# Substitutions in a nanobody designed against a DUF3577 protein

The target was a bacterial DUF3577 domain-containing protein.

Target sequence: MNDESKYFDLHTTGVGYLQRVQEVEPEDGSPYLSVTIAALRGRSGAVQYTHFECAVIGSKAQATVRELQCAVEGKLKVLIGFTISNLAAETFAYEGGELNGQRAVRLNGRLLRISYAKVDGQPFVTQ

Starting nanobody, numbered sequentially along the chain: DVQLQASGGGSVQAGGSLRLSCVASQNISSFGLVGWYRQVPGSQRERVALILARNELYAGSVEGRFTISRDNAKNSIYLQMNNLKPEDSAVYYCRANSKGQYWGQGTQVTVSS

Computed backbone of the complex, before any changes:
């Protein structure tokens, strides 16, 4: 399969903190690596965050995320430069807890590349 | 369930050297993060040196003077500290992470002028 199996070039780039890394094992599919990225937006003196929930797609991105997983779980600050494709919003309702029934928005995407990483402000060599 | 035991601390004159060791109670070859932190009374623990996958990370105040290493066959993590300064005086704690976070009980380093 060549270019005809490719996704359209709807790409989103930015910088964000890697917050959660998990293996997802769906009943009807192959396991995949999932991450939450807290992307920085707004003014540098008044930073705001937009959260992206991403399946990790690129093979180099997968390797880099696996290397950084221990840092994320160890509560170090992991900053990445990212390229996400196929970004889409979906609504959902919380089931259970104090927010039960409340509507929210989830932003889903496909993490293609990590252009650089820093751990606690120090450069981390990616693959 | 993983216990880390740090040793090798002591008193030394400024300019001297010490080598810290940290022995784990089980195999740590799969641990993606190992390292050393230090703490003076009344302050937060601060990172000194880490091995994270294929990267070594050093605090700026110790770069060029301290070297972290690991020996997976001996389940050990080391910190070679050269050209020690009085400001390096602290309790040094080793750390190892995989699914959980594990800390050693610490070893005192005291550097006198």

All structures and binding outcomes here were predicted by computer, not measured.

1. The first mutant changed L to F at binder position 50, in CDR2, where leucine only grazed target L76. The net result was poorer predicted binding, and the starting sequence remained the working design. F50 lay against target L76 and V119, while binder R47 met L76 but lost its hydrogen bond to target Q122. The ring may have disturbed its neighbours.

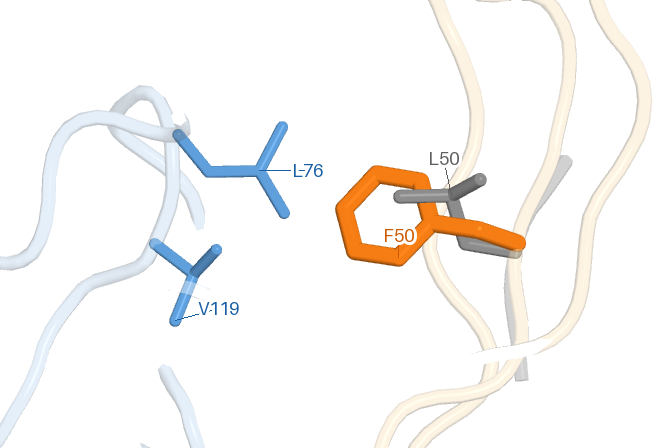
L to F at position 50, with the old side chain in gray, the new one in orange, and target L76 and V119 in blue. In every panel, a dashed line is a polar contact in that particular model; the description keeps to bonds found in a majority of the models.

2. S to G at position 98 altered a CDR3 residue in faint contact with target C70 and E73. It left the nanobody an about equally good predicted binder and was not kept. Glycine made the same marginal contacts, suggesting that the hydroxyl contributed little.

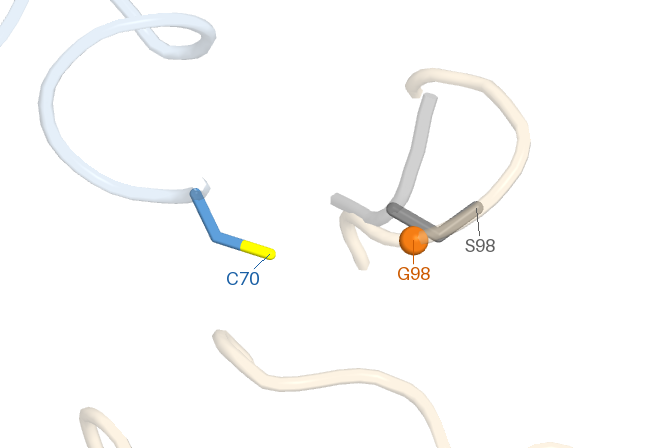
S to G at position 98, beside target C70.

3. N to Y at position 55 was paired with Q to T at position 101. In CDR2, N55 had rested on target F124 and V125 and hydrogen-bonded to the V125 backbone; in CDR3, Q101 had brushed target G74. The mutant was predicted to bind less strongly. Y55 kept the packing without the bond, and T101 stayed peripheral. The lost bond was a plausible cause, although neither substitution was tested alone.

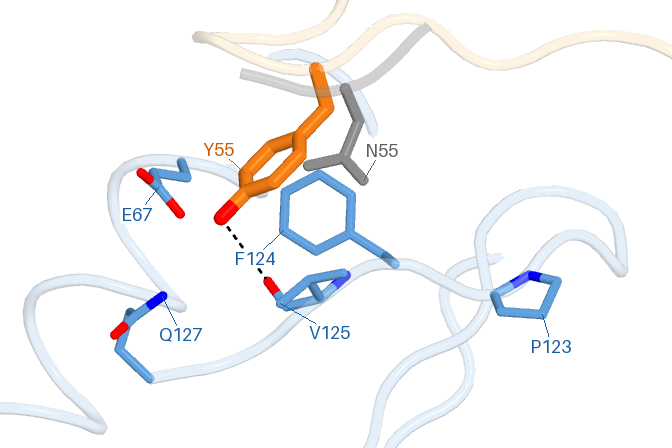
N to Y at position 55, near target P123, F124 and V125.

4. L to Y at position 52 and L to N at position 57 replaced two CDR2 leucines. L52 had nestled against target A71, V119 and F124, and L57 against V119 and Q122. The pair was a large predicted setback. No reliable complex emerged, but adding polar groups to this mostly hydrophobic patch was probably costly.

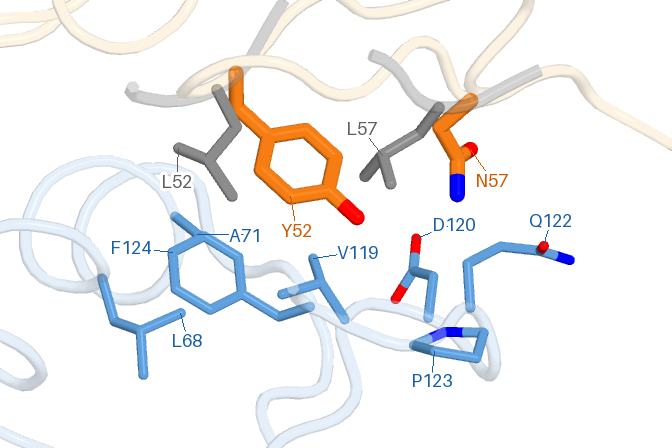
L to Y at position 52 and L to N at position 57, with target A71, V119, Q122 and F124.

5. N to H at position 55 accompanied Y to Q at position 58. N55 had engaged target F124 and V125, and the Y58 backbone had hydrogen-bonded to target Q122. The modelled interaction suffered. Histidine preserved the asparagine's contacts, whereas Q58 hardly reached Q122, which hinted at position 58 without isolating it.

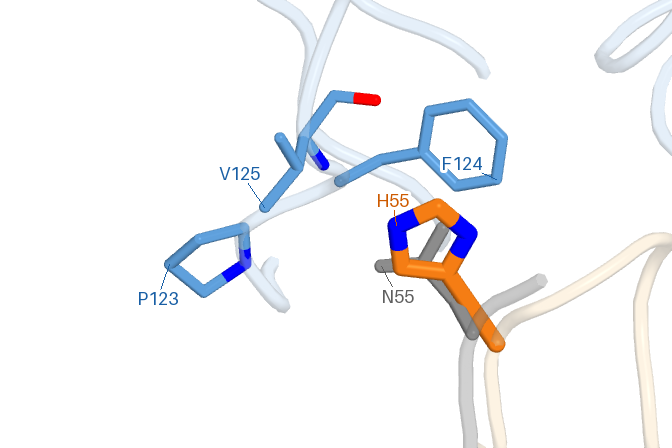
N to H at position 55, alongside target P123, F124 and V125.

6. A to S at position 53 and R to G at position 54 changed the CDR2 residues facing target E67, in a helix. A53 had leaned on that glutamate, and R54 had formed a salt bridge with it. For predicted binding, the pair was highly detrimental. The nanobody could not be placed with confidence; loss of the positive charge and a looser loop were possible causes.

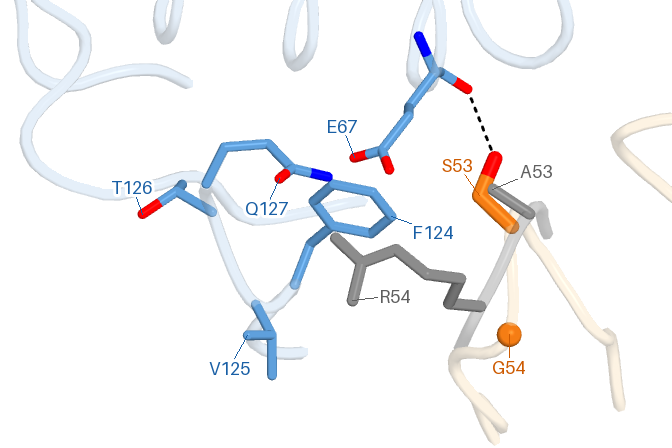
A to S at position 53 and R to G at position 54, with target E67, F124 and V125.

7. N to Q at position 97 lengthened a CDR3 side chain that had scarcely reached target C70 and G74. The outcome was improved predicted binding, and this mutant became the working design. Q97 settled against both residues, and binder L33 gained contact with target A71. The extra methylene apparently closed a gap to the helix.

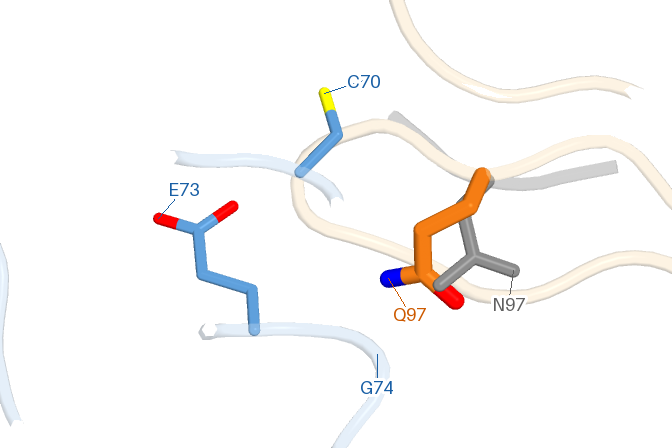
N to Q at position 97, facing target C70, E73 and G74.

8. N to Q at position 55 lengthened the amide side chain that lay on target F124 and V125 and bonded to the V125 backbone. This made the nanobody a stronger predicted binder, and Q55 joined Q97 in the working design. The contacts were unchanged and did not explain the gain, though the longer chain may have made them with less strain.

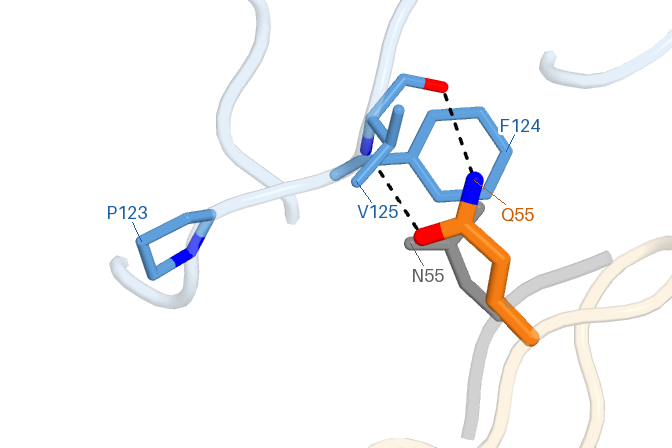
N to Q at position 55, next to target P123, F124 and V125.

9. L to F at position 50 was repeated in the new background, where leucine still only skimmed target L76. The mutant was expected to bind less strongly and was dropped. F50 again met target L76 and V119, while binder L57 exchanged V119 for target Q122. In both backgrounds, the ring's added contact seemed to come at a neighbour's expense.

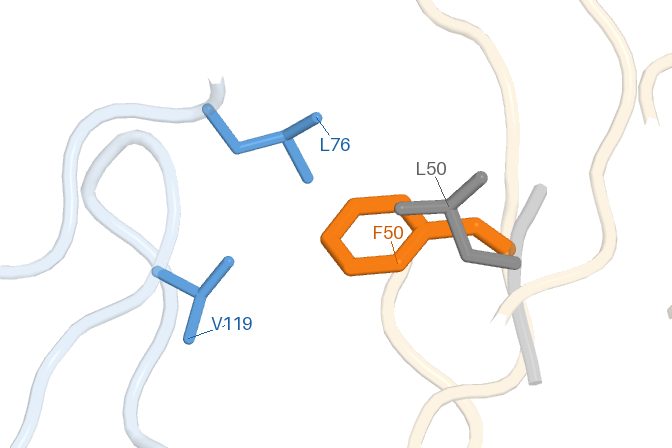
L to F at position 50, near target L76 and V119.

10. L to D at position 33 replaced a CDR1 leucine resting on target C70. By the prediction, this was a severe setback. No dependable binding arrangement was found. A carboxylate is costly to remove from water and probably suited this nonpolar surface poorly.

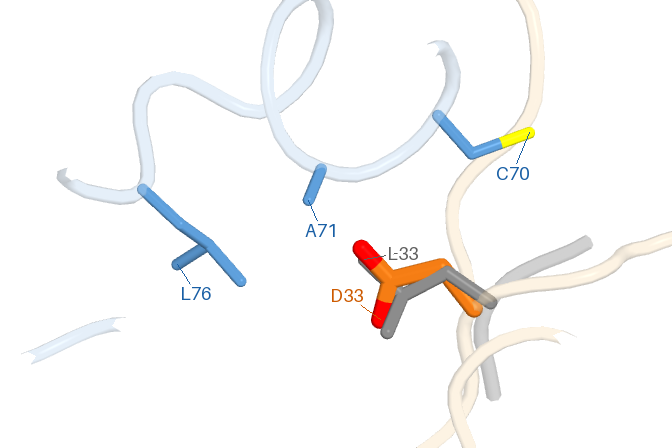
L to D at position 33, with target C70, A71 and L76.

11. Q to V at position 55 replaced the glutamine that covered target F124 and V125 and bonded to the latter's backbone. The computed interaction suffered greatly. Valine kept only the F124 contact, although binder R47 regained its hydrogen bond to target Q122. The short, branched side chain could not donate a hydrogen bond and apparently lacked the reach for V125.

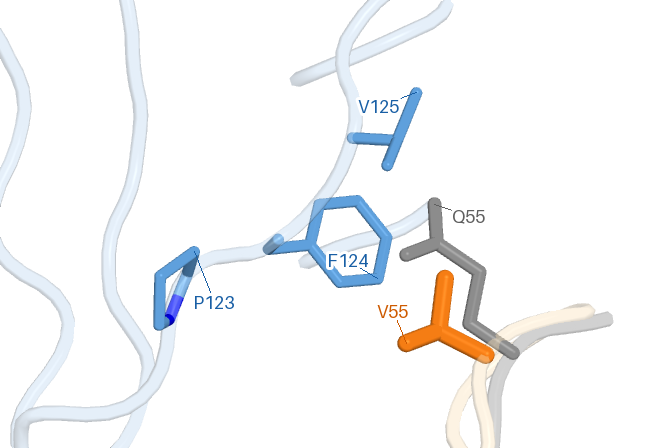
Q to V at position 55, beside target P123, F124 and V125.

12. Q to N at position 55 was combined with S to A at position 98. Q55 had engaged target F124 and V125, while S98 had grazed target C70 and E73. For modelled binding, the combination was detrimental. Both positions kept their contacts, and binder R47 and L57 gained interactions with target Q122, so the contacts offered no explanation. The result did agree with the preference for glutamine in mutant 8.

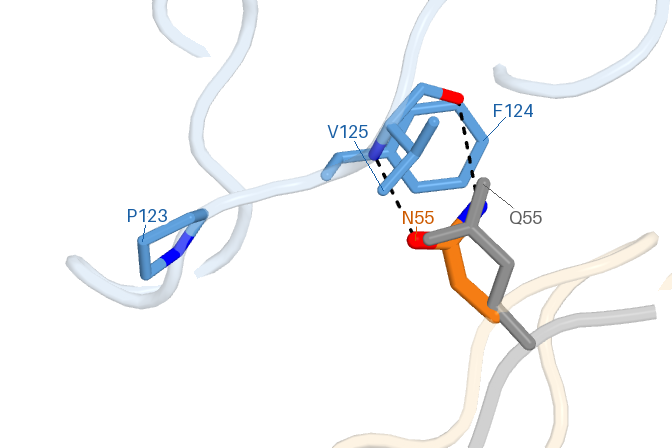
Q to N at position 55, with target P123, F124 and V125.

13. L to F at position 52 enlarged the residue seated among target A71, V119 and F124. The upshot was much poorer predicted binding. F52 retained those partners, and binder L50 and A53 gained contact with target L76 and F124, respectively. However, binder Q97 came away from target C70 and G74, suggesting that the ring shifted how the nanobody sat.

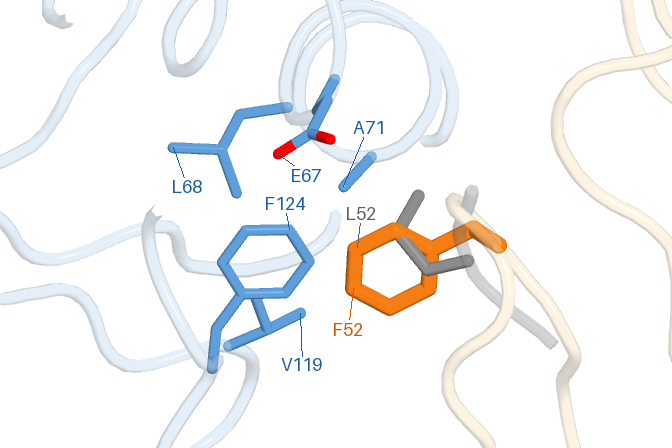
L to F at position 52, among target A71, V119 and F124.

14. A to N at position 53 put an amide where a small methyl group had touched target E67. It left the nanobody a far weaker predicted binder. N53 hydrogen-bonded to the E67 backbone and binder L33 reached target L76, but binder Q97 lost target C70. Accommodating the larger polar residue probably cost more than the new bond returned.

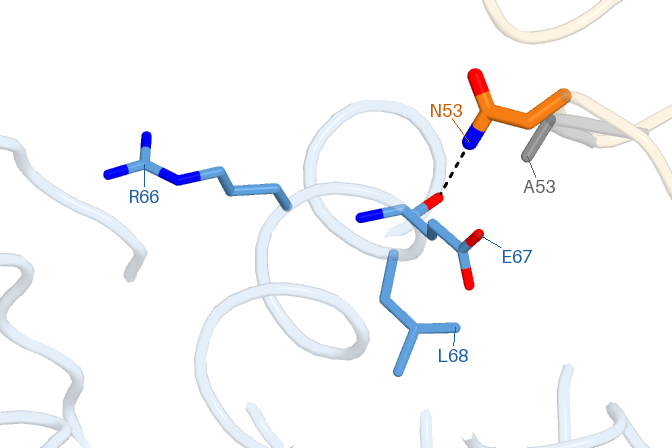
A to N at position 53, alongside target R66, E67 and L68.

15. S to G at position 98 and Q to G at position 101 removed two CDR3 side chains. S98 had lightly touched target C70 and E73, and Q101 had brushed target G74. The mutant was predicted to bind more strongly and became the working design. G98 remained marginal and G101 had no persistent contact, so direct interactions did not explain the gain. Glycine may have let the loop settle more easily. G98 alone had been neutral in an earlier background, pointing tentatively to G101 or the combination.

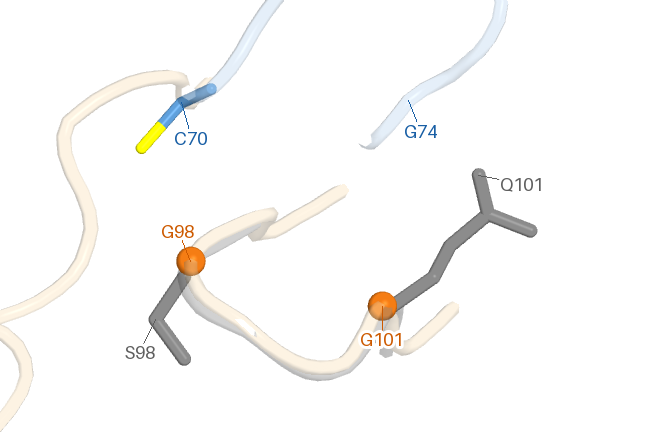
S to G at position 98 and Q to G at position 101, near target C70 and G74.

16. G to V at position 32, in CDR1, came with Q to L at position 55. G32 had scarcely touched target C70, whereas Q55 had packed against target F124 and V125 and bonded to the V125 backbone. The pair was a predicted setback. The nanobody adopted a different pose, with V32 on target V119, Q122 and F124, and L55 on target G74 and L76. New hydrophobic surface and loss of the amide may both have encouraged the move.

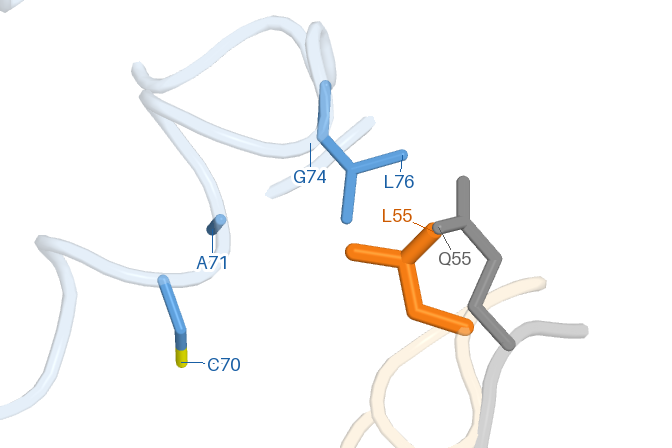
Q to L at position 55, with the old binder laid onto the new pose beside target C70, A71, G74 and L76.

17. L to V at position 33 was paired with R to K at position 54. In the working design, L33 lay against target L76, and R54 formed the salt bridge with target E67. The predicted interaction suffered badly. V33 contacted target C70 and A71 instead, and K54 found no stable partner despite its charge. Both shorter side chains may have lacked reach, though their effects were not separated.

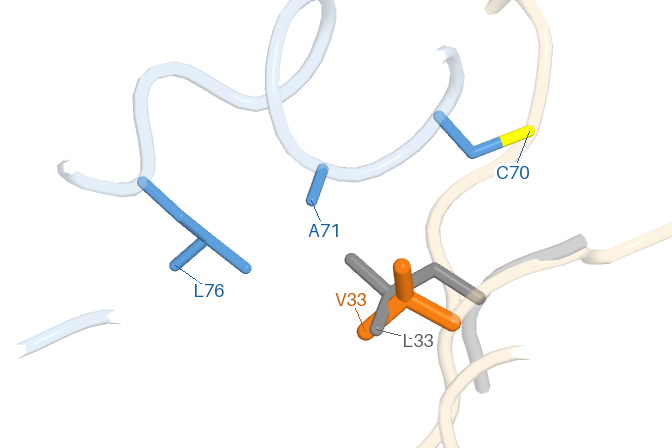
L to V at position 33, next to target C70, A71 and L76.

The best design overall was mutant 15, which carried N to Q at positions 55 and 97, S to G at position 98 and Q to G at position 101. Its predicted binding was far better than that of the starting nanobody, and its interface was modelled with confidence.

Final sequence: DVQLQASGGGSVQAGGSLRLSCVASQNISSFGLVGWYRQVPGSQRERVALILARQELYAGSVEGRFTISRDNAKNSIYLQMNNLKPEDSAVYYCRAQGKGGYWGQGTQVTVSS

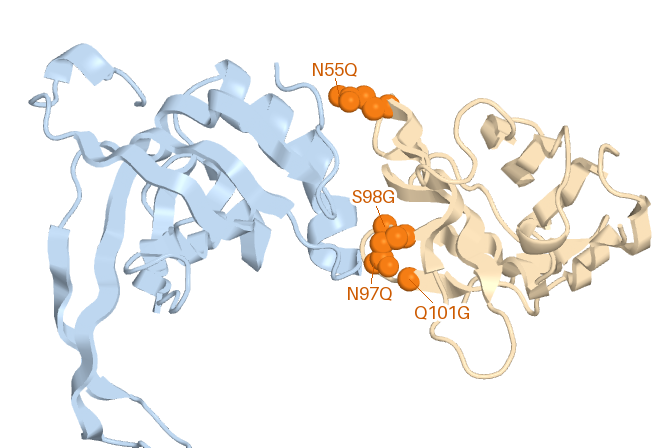
The final complex, with the target in pale blue, the binder in pale orange and the side chains that differ from the start as orange spheres.

Against this target, the predictions favored medium-sized aliphatic side chains on the hydrophobic surface: binder L52 on target A71, V119 and F124, binder L57 on V119, and binder L33 on target L76. Binder R54 and framework R47 added salt bridges to target E67 and D120, respectively, while R47 and the binder's Y58 backbone hydrogen-bonded to target Q122. In CDR3, R95 bonded to the backbone of target G74, and K99 formed a salt bridge with target E73.

Glutamine was preferred over asparagine at binder position 55, against target F124 and V125, and at position 97, against target C70 and G74. Small residues were favored elsewhere in the binder, with alanine at 53 and glycines together at 98 and 101. The predictions argued against phenylalanine at 50 or 52, aspartate at 33, asparagine at 53 and valine at 55, and both mutants that replaced R54 alongside another residue fared much worse. Extra contact from a bulkier side chain did not help when established contacts were lost elsewhere.